# Edits to a nanobody against a SpoVG family protein

The target was a SpoVG family protein from the Microgenomates group.

Target sequence: MEMRDVKIKVFIKDKGNLIANANVSINTVLFSFVTIKGFQIWKSDRFNERLQEQVNITPPTKQTYGRYTPQVFFEDKNKWFELEQMVYDAFNTERQKGNSKPATEEVNIDDIPDNL

Starting nanobody, numbered sequentially: QVQLQESGGGLVQAGGSLRLSCAASGNLSSALFRGWYRQAPGKERELVAGIYRDDNIEYADSVKGRFTISRDNAKNTVYLQMNSLKPEDTAVYYCAVNILLGLDLSDQEMYWGQGTQVTVSS

This is the structural model for those sequences.
Amino acid sequence: MEMRDVKIKVFIKDKGNLIANANVSINTVLFSFVTIKGFQIWKSDRFNERLQEQVNITPPTKQTYGRYTPQVFFEDKNKWFELEQMVYDAFNTERQKGNSKPATEEVNIDDIPDNL
Amino acid sequence: QVQLQESGGGLVQAGGSLRLSCAASGNLSSALFRGWYRQAPGKERELVAGIYRDDNIEYADSVKGRFTISRDNAKNTVYLQMNSLKPEDTAVYYCAVNILLGLDLSDQEMYWGQGTQVTVSS
Repeated sequence: MEMRDVKIKVFIKDKGNLIANANVSINTVLFSFVTIKGFQIWKSDRFNERLQEQVNITPPTKQTYGRYTPQVFFEDKNKWFELEQMVYDAFNTERQKGNSKPATEEVNIDDIPDNL
Repeated sequence: QVQLQESGGGLVQAGGSLRLSCAASGNLSSALFRGWYRQAPGKERELVAGIYRDDNIEYADSVKGRFTISRDNAKNTVYLQMNSLKPEDTAVYYCAVNILLGLDLSDQEMYWGQGTQVTVSS
């Protein structure tokens, strides 16, 4: 995927193992940009060899009956890994801005609209 | 592996209360969900209450307002406070945890306790 065809907006969370949300906008042939909200970046006890960090990145999910069900499926696994890397890179860029901030109180990011 | 031990079940009169506990041993750092299911004779096992990794809570409609789930992370324990009990709450109650075994959500696996009987008499 070319950088111009994908836009990623990351929202840092300082709450437990969920460390960020991301919205992914993809320029499609038929519909121009389509935005998929609710990608999640989690701390993990498993090392992610593709990203070289203990993180887990997931597409949007529905939580029901004790399970997480992905709502978006990528038929081509290698294309998913490319998008995963783009989300991680955007997360790193946004996380680096947080490293320059003073210590902050906990913020409930779930109260902030994802499309802003 | 994760091992789960329920306690707190028993016999209680309708309108009464019970508090179930589920202590876990093992590594829960990859837990996606912890909760309670129940199964009455001749019925399918159903979700009662649970806490997702992001602290969202799910209750069955039949128990909302009467049951409260909570947790103590230091003790690796979840609790189910059961108030205003009815005969239809009679079931074996199972503690469960959903563990992510890999980097892909297709690798979710549910682990179960042995169950504890709750009997609510009229």

All structures were computed, and every statement about binding is a prediction drawn from the modelled interface rather than a measurement.

## CDR3 and the target's Asp45–Arg50 loop

The first design changed Ser29 to Gly in CDR1, and Leu101 to Lys and Leu103 to His in CDR3. With these edits in place, predicted binding was stronger than for the starting nanobody, and this design became the incumbent. His103 kept leucine's contacts with target Asn48 and Asn56, while its polar ring also met target Arg46 and hydrogen-bonded to the Phe47 backbone. Lys101 retained a backbone bond to target Arg46. Gly29 gave up a bond to target Asp45, but binder Asn27 gained one, and binder Asp104 formed a salt bridge with target Arg50. Histidine plausibly suited this polar loop, although no edit was isolated.

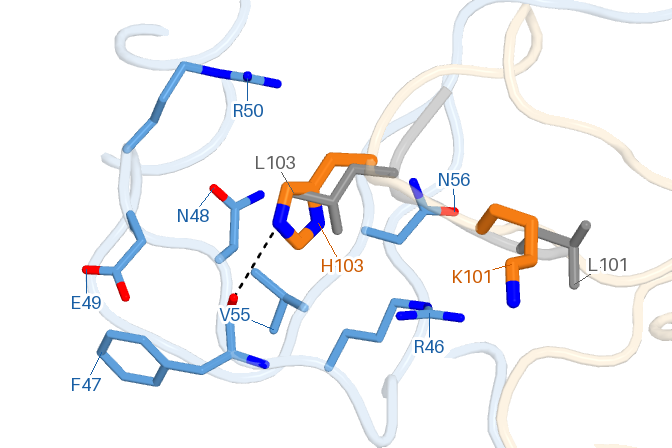
Binder Leu103 to His and Leu101 to Lys near target Arg46, Phe47, Asn48 and Asn56, with old side chains gray, new ones orange and target residues blue. Dashes in these pictures mark polar contacts in a single prediction; the text counts only contacts that most of the models share.

In the variant carrying Leu100 to Met and His103 to Tyr, the modelled interaction was weakened. Met100 traded a backbone bond to target Arg46 for contact with target Asn56. The larger Tyr103 lay against target Arg50, abandoning Arg46, Phe47 and Asn48, and binder Asp104 lost its salt bridge.

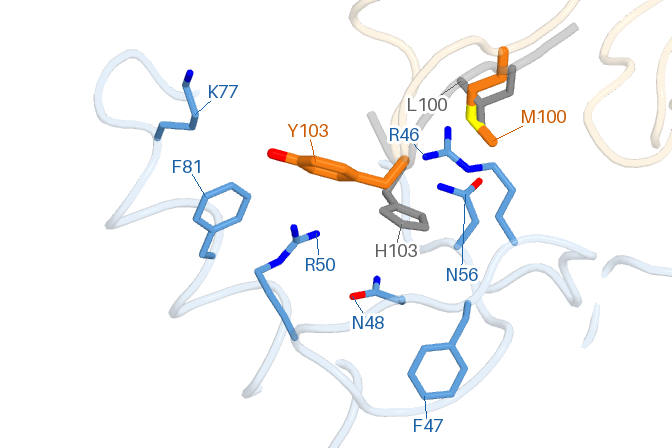
Binder His103 to Tyr and Leu100 to Met near target Arg46, Asn48, Arg50 and Asn56.

Tyr52 to Phe in CDR2 with His103 to Tyr, compared with the incumbent, was predicted to reduce affinity greatly. Lacking a hydroxyl, Phe52 kept its packing but lost the hydrogen bonds to the backbone of target Thr64, Tyr65 and Gly66. Tyr103 again met target Arg50 and the salt bridge again disappeared, suggesting that the ring interfered with that pairing.

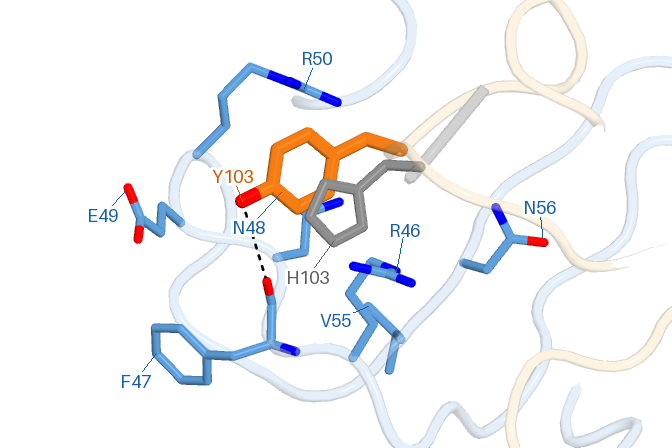
Binder His103 to Tyr near target Phe47, Asn48, Arg50 and Asn56.

## CDR1 and the target's strands

With Gly29 to Ser, Ser30 to Leu, Leu32 to Ser and Phe33 to Tyr in place, predicted binding was far weaker than for the incumbent, and the complex could not be modelled reliably. Ser30 had hydrogen-bonded to target Asp45 and Arg46, which a leucine side chain cannot do, and Leu32 had offered target Tyr68 a nonpolar surface that serine lacks. Either loss may have contributed.

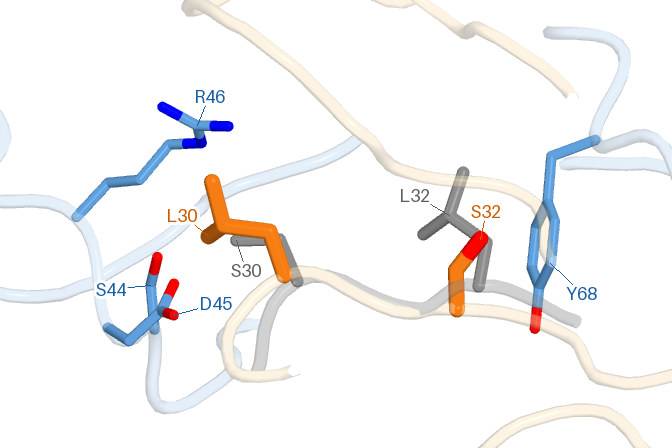
Binder Ser30 to Leu and Leu32 to Ser near target Asp45, Arg46 and Tyr68, with the variant laid onto the earlier design's pose.

In the Phe33 to Arg and Asp54 to Glu variant, the computed interaction was severely weakened, again without a dependable binding mode. Phe33 had covered target Gly66, while Asp54 in CDR2 had touched target Trp42 and bonded to Gln63. Glycine exposes flat backbone, which probably suited a ring better than a flexible, charged side chain.

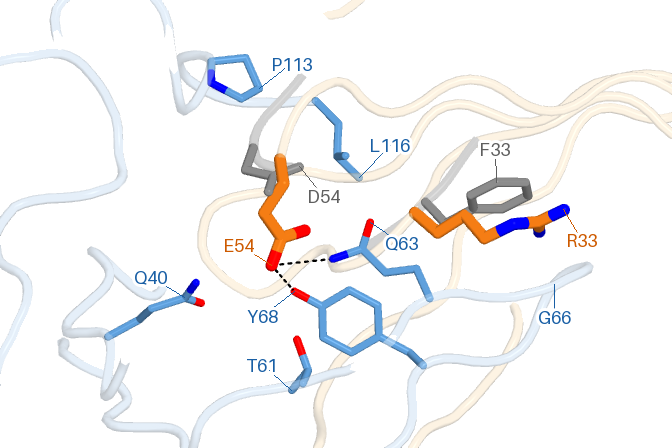
Binder Asp54 to Glu and Phe33 to Arg near target Gln63, Gly66 and Tyr68.

The CDR3 edits Asn98 to Gly and Leu105 to Phe were predicted to reduce affinity relative to the incumbent. Removing the amide at 98 removed a bond to the target's Gly66 backbone. Phe105 stayed on target Thr58 and Tyr68 but exchanged Pro70 for Trp42 and Asn56, and neighbouring Asp104 switched from target Arg50 to Lys77.

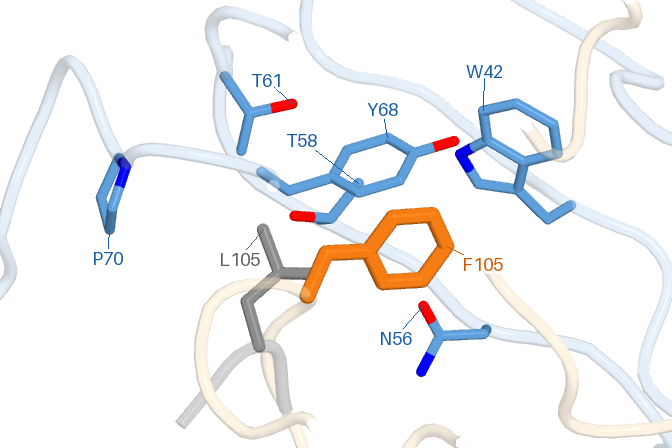
Binder Leu105 to Phe among target Trp42, Asn56, Thr58, Tyr68 and Pro70.

With Gly29 to Ser and Ser30 to Gly in place, predicted binding was stronger, and this design became the incumbent. Ser29 only grazed the target's loop, while Gly30 replaced serine's bonds to target Asp45 and Arg46 with a backbone bond to Asp45. Binder Asn27 lost its own bond there. The contacts did not explain the gain, though glycine may have let CDR1 adopt a more favorable shape.

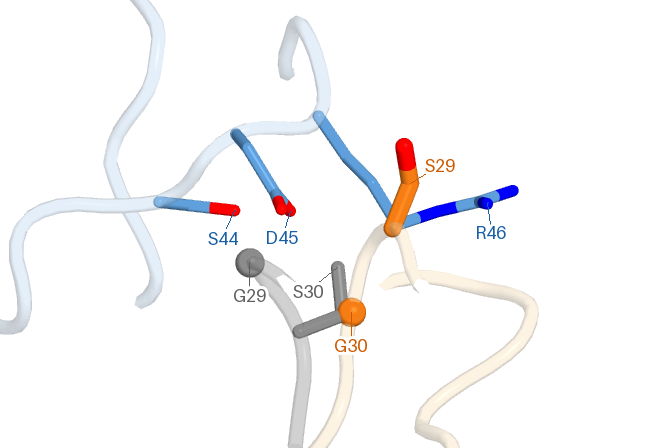
Binder Ser30 to Gly and Gly29 to Ser beside target Ser44, Asp45 and Arg46.

## Around target Trp42, Gln63 and Tyr68

In the variant combining Phe33 to Leu, Tyr52 to Phe and Asp54 to Leu, the modelled interaction was weakened. Leu33 still covered target Gly66, but Phe52 lost tyrosine's bonds to the target backbone and its packing against Gly66 and Tyr68. Leu54 reached target Lys15 and Trp42 but could not bond to Gln63, and binder Asn56 also let go of that residue. Nonpolar contact apparently did not compensate for the lost polar ones.

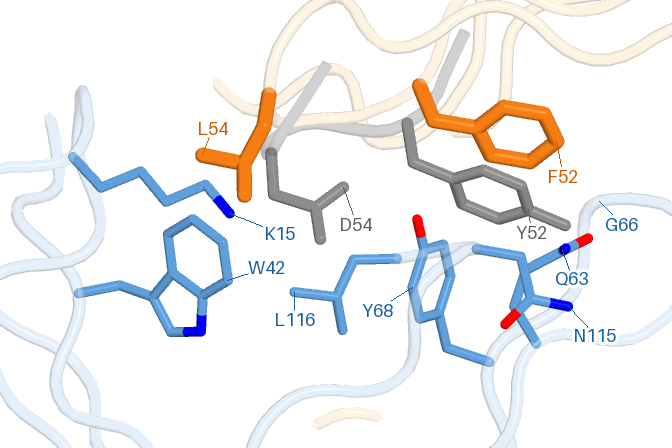
Binder Tyr52 to Phe and Asp54 to Leu near target Lys15, Trp42, Gln63 and Tyr68.

Leu28 to Asn, Leu32 to Glu and Gln108 to Trp, compared with the incumbent, were predicted to reduce affinity sharply, leaving the nanobody's placement uncertain. Leu28 had made little contact, but Leu32 and CDR3's Gln108 had both rested against target Tyr68, with Gln108 also bonding to its backbone. Introducing charge and bulk around the same ring may have disrupted this arrangement.

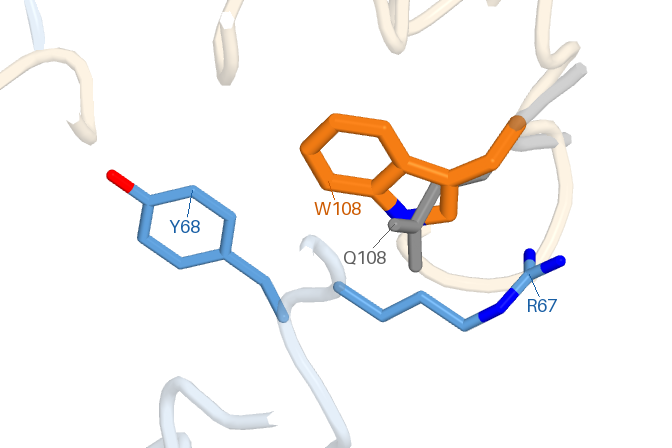
Binder Gln108 to Trp beside target Arg67 and Tyr68.

With Leu32 to Val, Arg53 to Val, His103 to Lys and Asp104 to Met in place, predicted binding fell far below the incumbent's. Val32 kept contact with target Tyr68, but Val53 lost arginine's reach to target Tyr68 and Asn56. Lys103 put positive charge near target Arg46, and neutral Met104 could not pair with target Arg50. Both changes probably made CDR3 less suited to that basic loop.

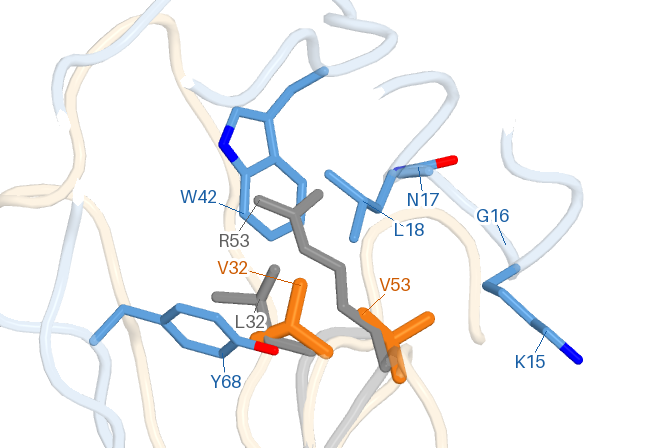
Binder Arg53 to Val and Leu32 to Val near target Lys15, Leu18, Trp42 and Tyr68, with the old binder laid onto the new pose.

In the Arg53 to Lys, Asp54 to Asn, Leu100 to Tyr and Leu105 to Lys variant, the computed interaction was greatly weakened. The nanobody shifted, bringing residues 53, 54 and 100 against the target's C-terminal tail. Lys53 left target Trp42 and Tyr68, and Lys105 found no stable partner where leucine had spanned target Thr58, Tyr68 and Pro70. That largely nonpolar patch seemed ill suited to a charge.

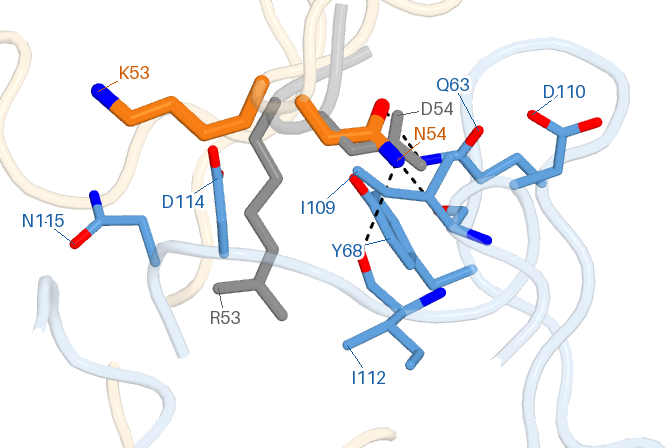
Binder Arg53 to Lys and Asp54 to Asn near target Gln63, Tyr68, Ile109 and Asn115, with the old binder laid onto the new pose.

## CDR3 between target Arg50 and Pro70

Leu32 to Ile, Asn98 to Ser and His103 to Arg were together predicted to reduce affinity markedly. Ile32 preserved contact with target Tyr68, but the shorter Ser98 lost the bond to target Gly66. Arg103 bonded to target Asn48 while sitting close to Arg50, a likely source of repulsion, and binder Asp104 lost its salt bridge.

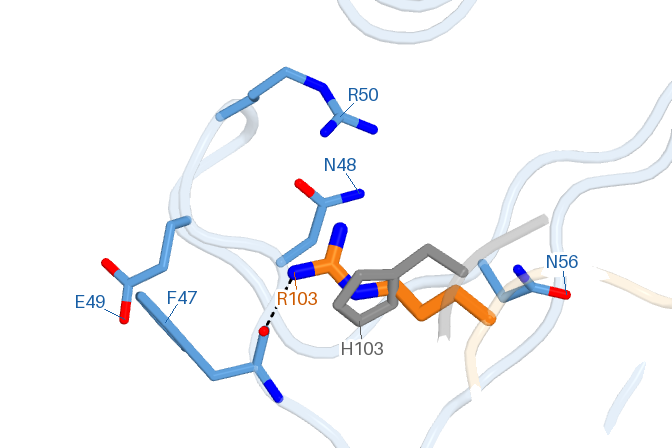
Binder His103 to Arg near target Phe47, Asn48, Glu49 and Arg50.

With Leu32 to Phe, Phe33 to Leu and Leu105 to Pro in place, predicted binding was much weaker than for the incumbent. Phe32 met target Arg67 as well as Tyr68, and Leu33 remained on target Gly66. The compact Pro105 touched target Thr58, Pro59 and Pro70 but no longer Tyr68. Hydrogen bonds were both gained and lost elsewhere, so the contacts only partly explained so large a decline.

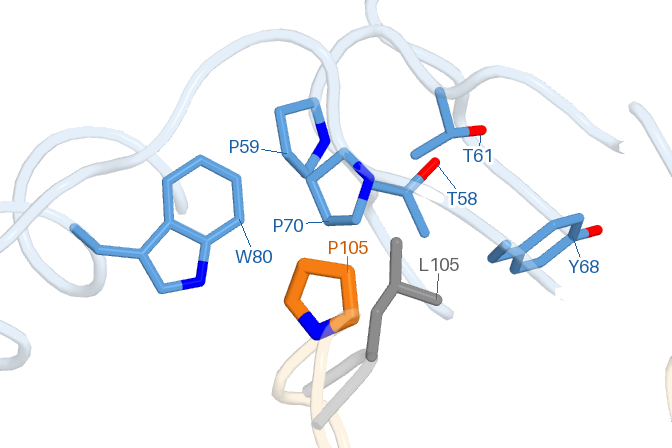
Binder Leu105 to Pro near target Thr58, Pro59, Tyr68 and Pro70.

When Leu100 to Met and His103 to Tyr were applied to the current incumbent, the modelled interaction was weakened. Met100 made a backbone bond to target Arg46 and touched target Asn56. Tyr103 kept most of histidine's contacts but lost its bond to target Glu49 and leaned on Arg50. As in the other Tyr103 designs, binder Asp104 lost its salt bridge.

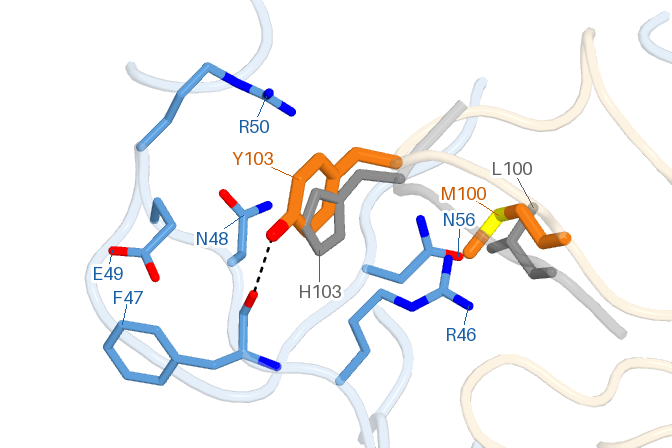
Binder His103 to Tyr and Leu100 to Met near target Arg46, Glu49, Arg50 and Asn56.

Gly30 to Ser with Asp104 to Asn, compared with the incumbent, was predicted to reduce affinity greatly. Ser30 bonded to target Arg46 instead of Asp45. Asn104, similar to aspartate in size but uncharged, made no lasting contact, and neighbouring His103 lost its bonds to target Phe47 and Glu49. This suggested a role for the negative charge, although the simultaneous loss of glycine confounded the comparison.

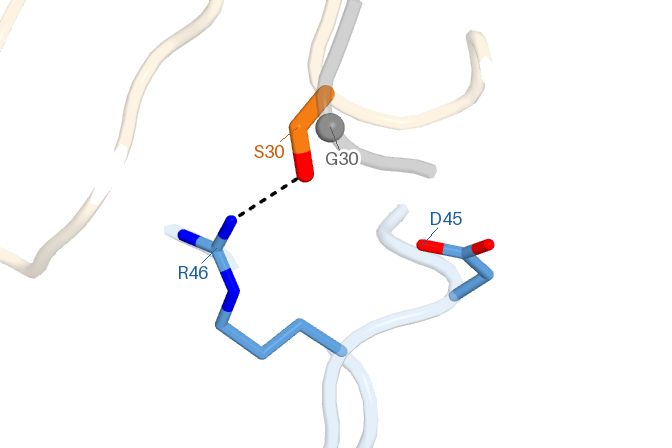
Binder Gly30 to Ser beside target Asp45 and Arg46.

## The target's Gln63–Tyr68 turn and its surroundings

With Glu58 to Phe, Asn98 to Asp and Gly102 to Asp in place, predicted binding was about the same as for the incumbent, which was retained. Asp98 exchanged the bond to target Gly66 for a salt bridge with Arg67, and Asp102 bonded through its backbone to target Arg50. Phe58 lost glutamate's bond to the target's Tyr65 backbone, and binder Tyr52 lost its bonds to target Thr64 and Tyr65. Gains and losses may have cancelled.

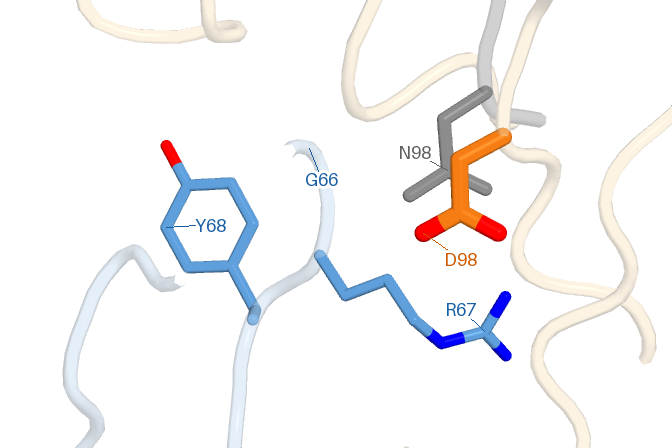
Binder Asn98 to Asp beside target Gly66, Arg67 and Tyr68.

In the Leu28 to Tyr, Leu32 to Phe, Phe33 to Leu and Tyr52 to Ser variant, the computed interaction was severely weakened, and no trustworthy complex emerged. Residues 32, 33 and 52 had together covered target Gln63, Gly66 and Tyr68. Reshaping all of them at once may have spoiled the fit around this turn.

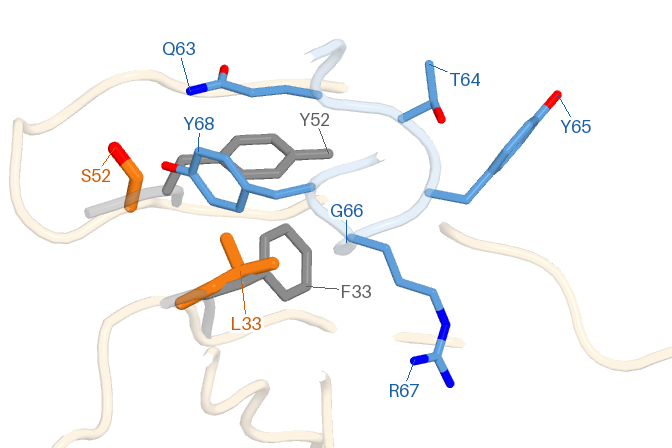
Binder Tyr52 to Ser and Phe33 to Leu near target Gln63, Gly66 and Tyr68, with the variant laid onto the earlier design's pose.

Ser29 to Lys, Tyr52 to Pro, Leu100 to Met and Leu105 to Tyr were predicted to enhance affinity, and this design became the incumbent. Tyr105 kept target Thr58, Tyr68 and Pro70 and extended to Thr61. Lys29 lay along target Asp45 and Arg46, and both it and Met100 made backbone bonds to Arg46. Pro52 surrendered nearly all of tyrosine's contacts, showing that they were dispensable in this combination. The turn was instead engaged differently: binder Leu32 gained a backbone bond to target Tyr68, and binder Phe33 and Glu58 reached target Gln63 as binder Asp54 and Asn56 released it. No single edit could be credited.

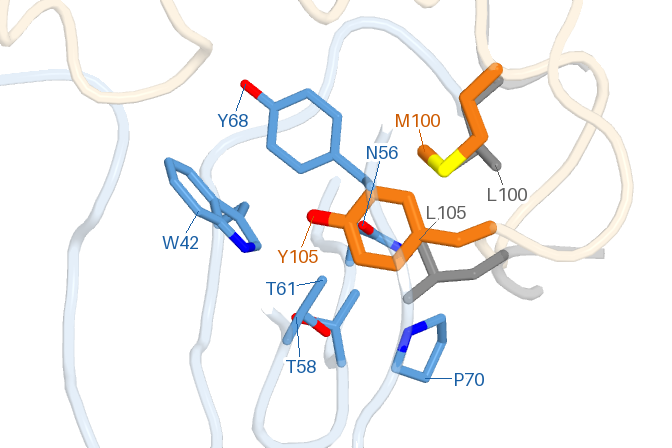
Binder Leu105 to Tyr and Leu100 to Met near target Asn56, Thr58, Thr61, Tyr68 and Pro70.

With Leu28 to Pro, Lys29 to Arg, Asn98 to Phe and Tyr105 to Arg in place, predicted binding was far weaker than for the incumbent, and the pose could not be established. Phe98 lacked the amide that had bonded to target Gly66, Arg105 replaced a broad ring with a charge, and Pro28 may have constrained CDR1. Their separate effects remained unresolved.

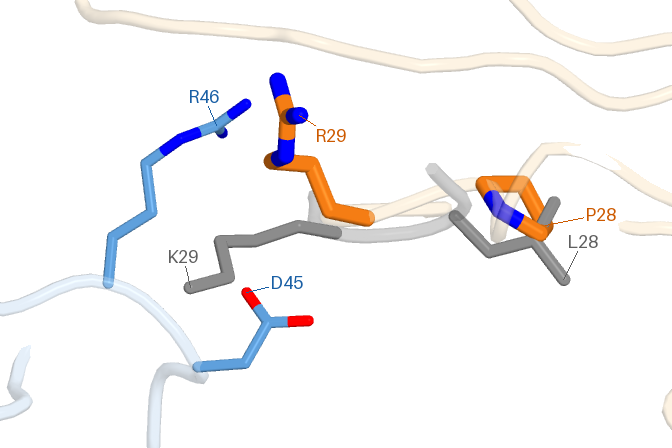
Binder Lys29 to Arg and Leu28 to Pro beside target Asp45 and Arg46, with the variant laid onto the earlier design's pose.

## The interface as a whole

The best design carried Lys29, Gly30, Pro52, Met100, Lys101, His103 and Tyr105. Its interface was modelled with confidence, and its predicted binding was far stronger than the starting nanobody's.

Final sequence: QVQLQESGGGLVQAGGSLRLSCAASGNLKGALFRGWYRQAPGKERELVAGIPRDDNIEYADSVKGRFTISRDNAKNTVYLQMNSLKPEDTAVYYCAVNIMKGHDYSDQEMYWGQGTQVTVSS

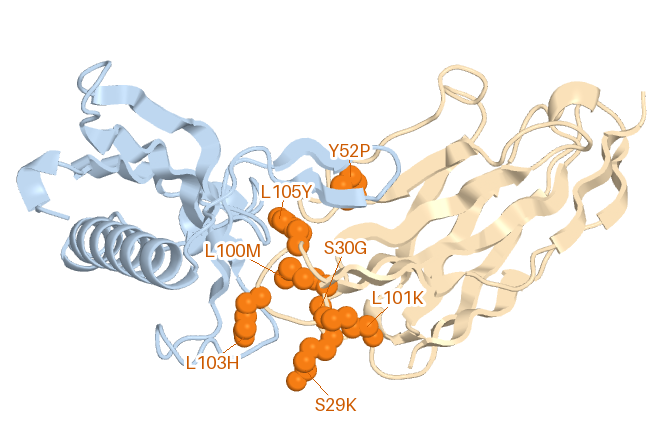
The final complex, with the target pale blue, the binder pale orange and side chains that differ from the start shown as orange spheres.

Because edits always came in groups, preferences at single positions remained inferences. The predictions favored a binder that surrounded target Tyr68 with Leu32, Arg53, Tyr105 and Gln108. Around the adjoining turn, they favored the ring of Phe33 over target Gly66 and a short polar residue at 98, while framework Tyr37 and Leu47 held target Tyr65. Binder Arg53 and Asp54 covered target Trp42. Position 105 suited an uncharged side chain able to span target Thr58, Tyr68 and Pro70.

At the target's Asp45–Arg50 loop, the predictions favored backbone hydrogen bonds from Lys29, Gly30 and Met100, together with histidine at 103. They also favored keeping Asp104, although its salt bridge to target Arg50 was not among the final design's confident contacts.

The modelled outcomes argued against tyrosine or a positive charge at 103, and against a positive charge or proline at 105. Every design that replaced Leu32, Phe33, Arg53 or Asp54 was also predicted to bind more weakly. Tyr52 could be given up, but the predictions favored doing so only in a design that formed new contacts with target Gln63 and Tyr68.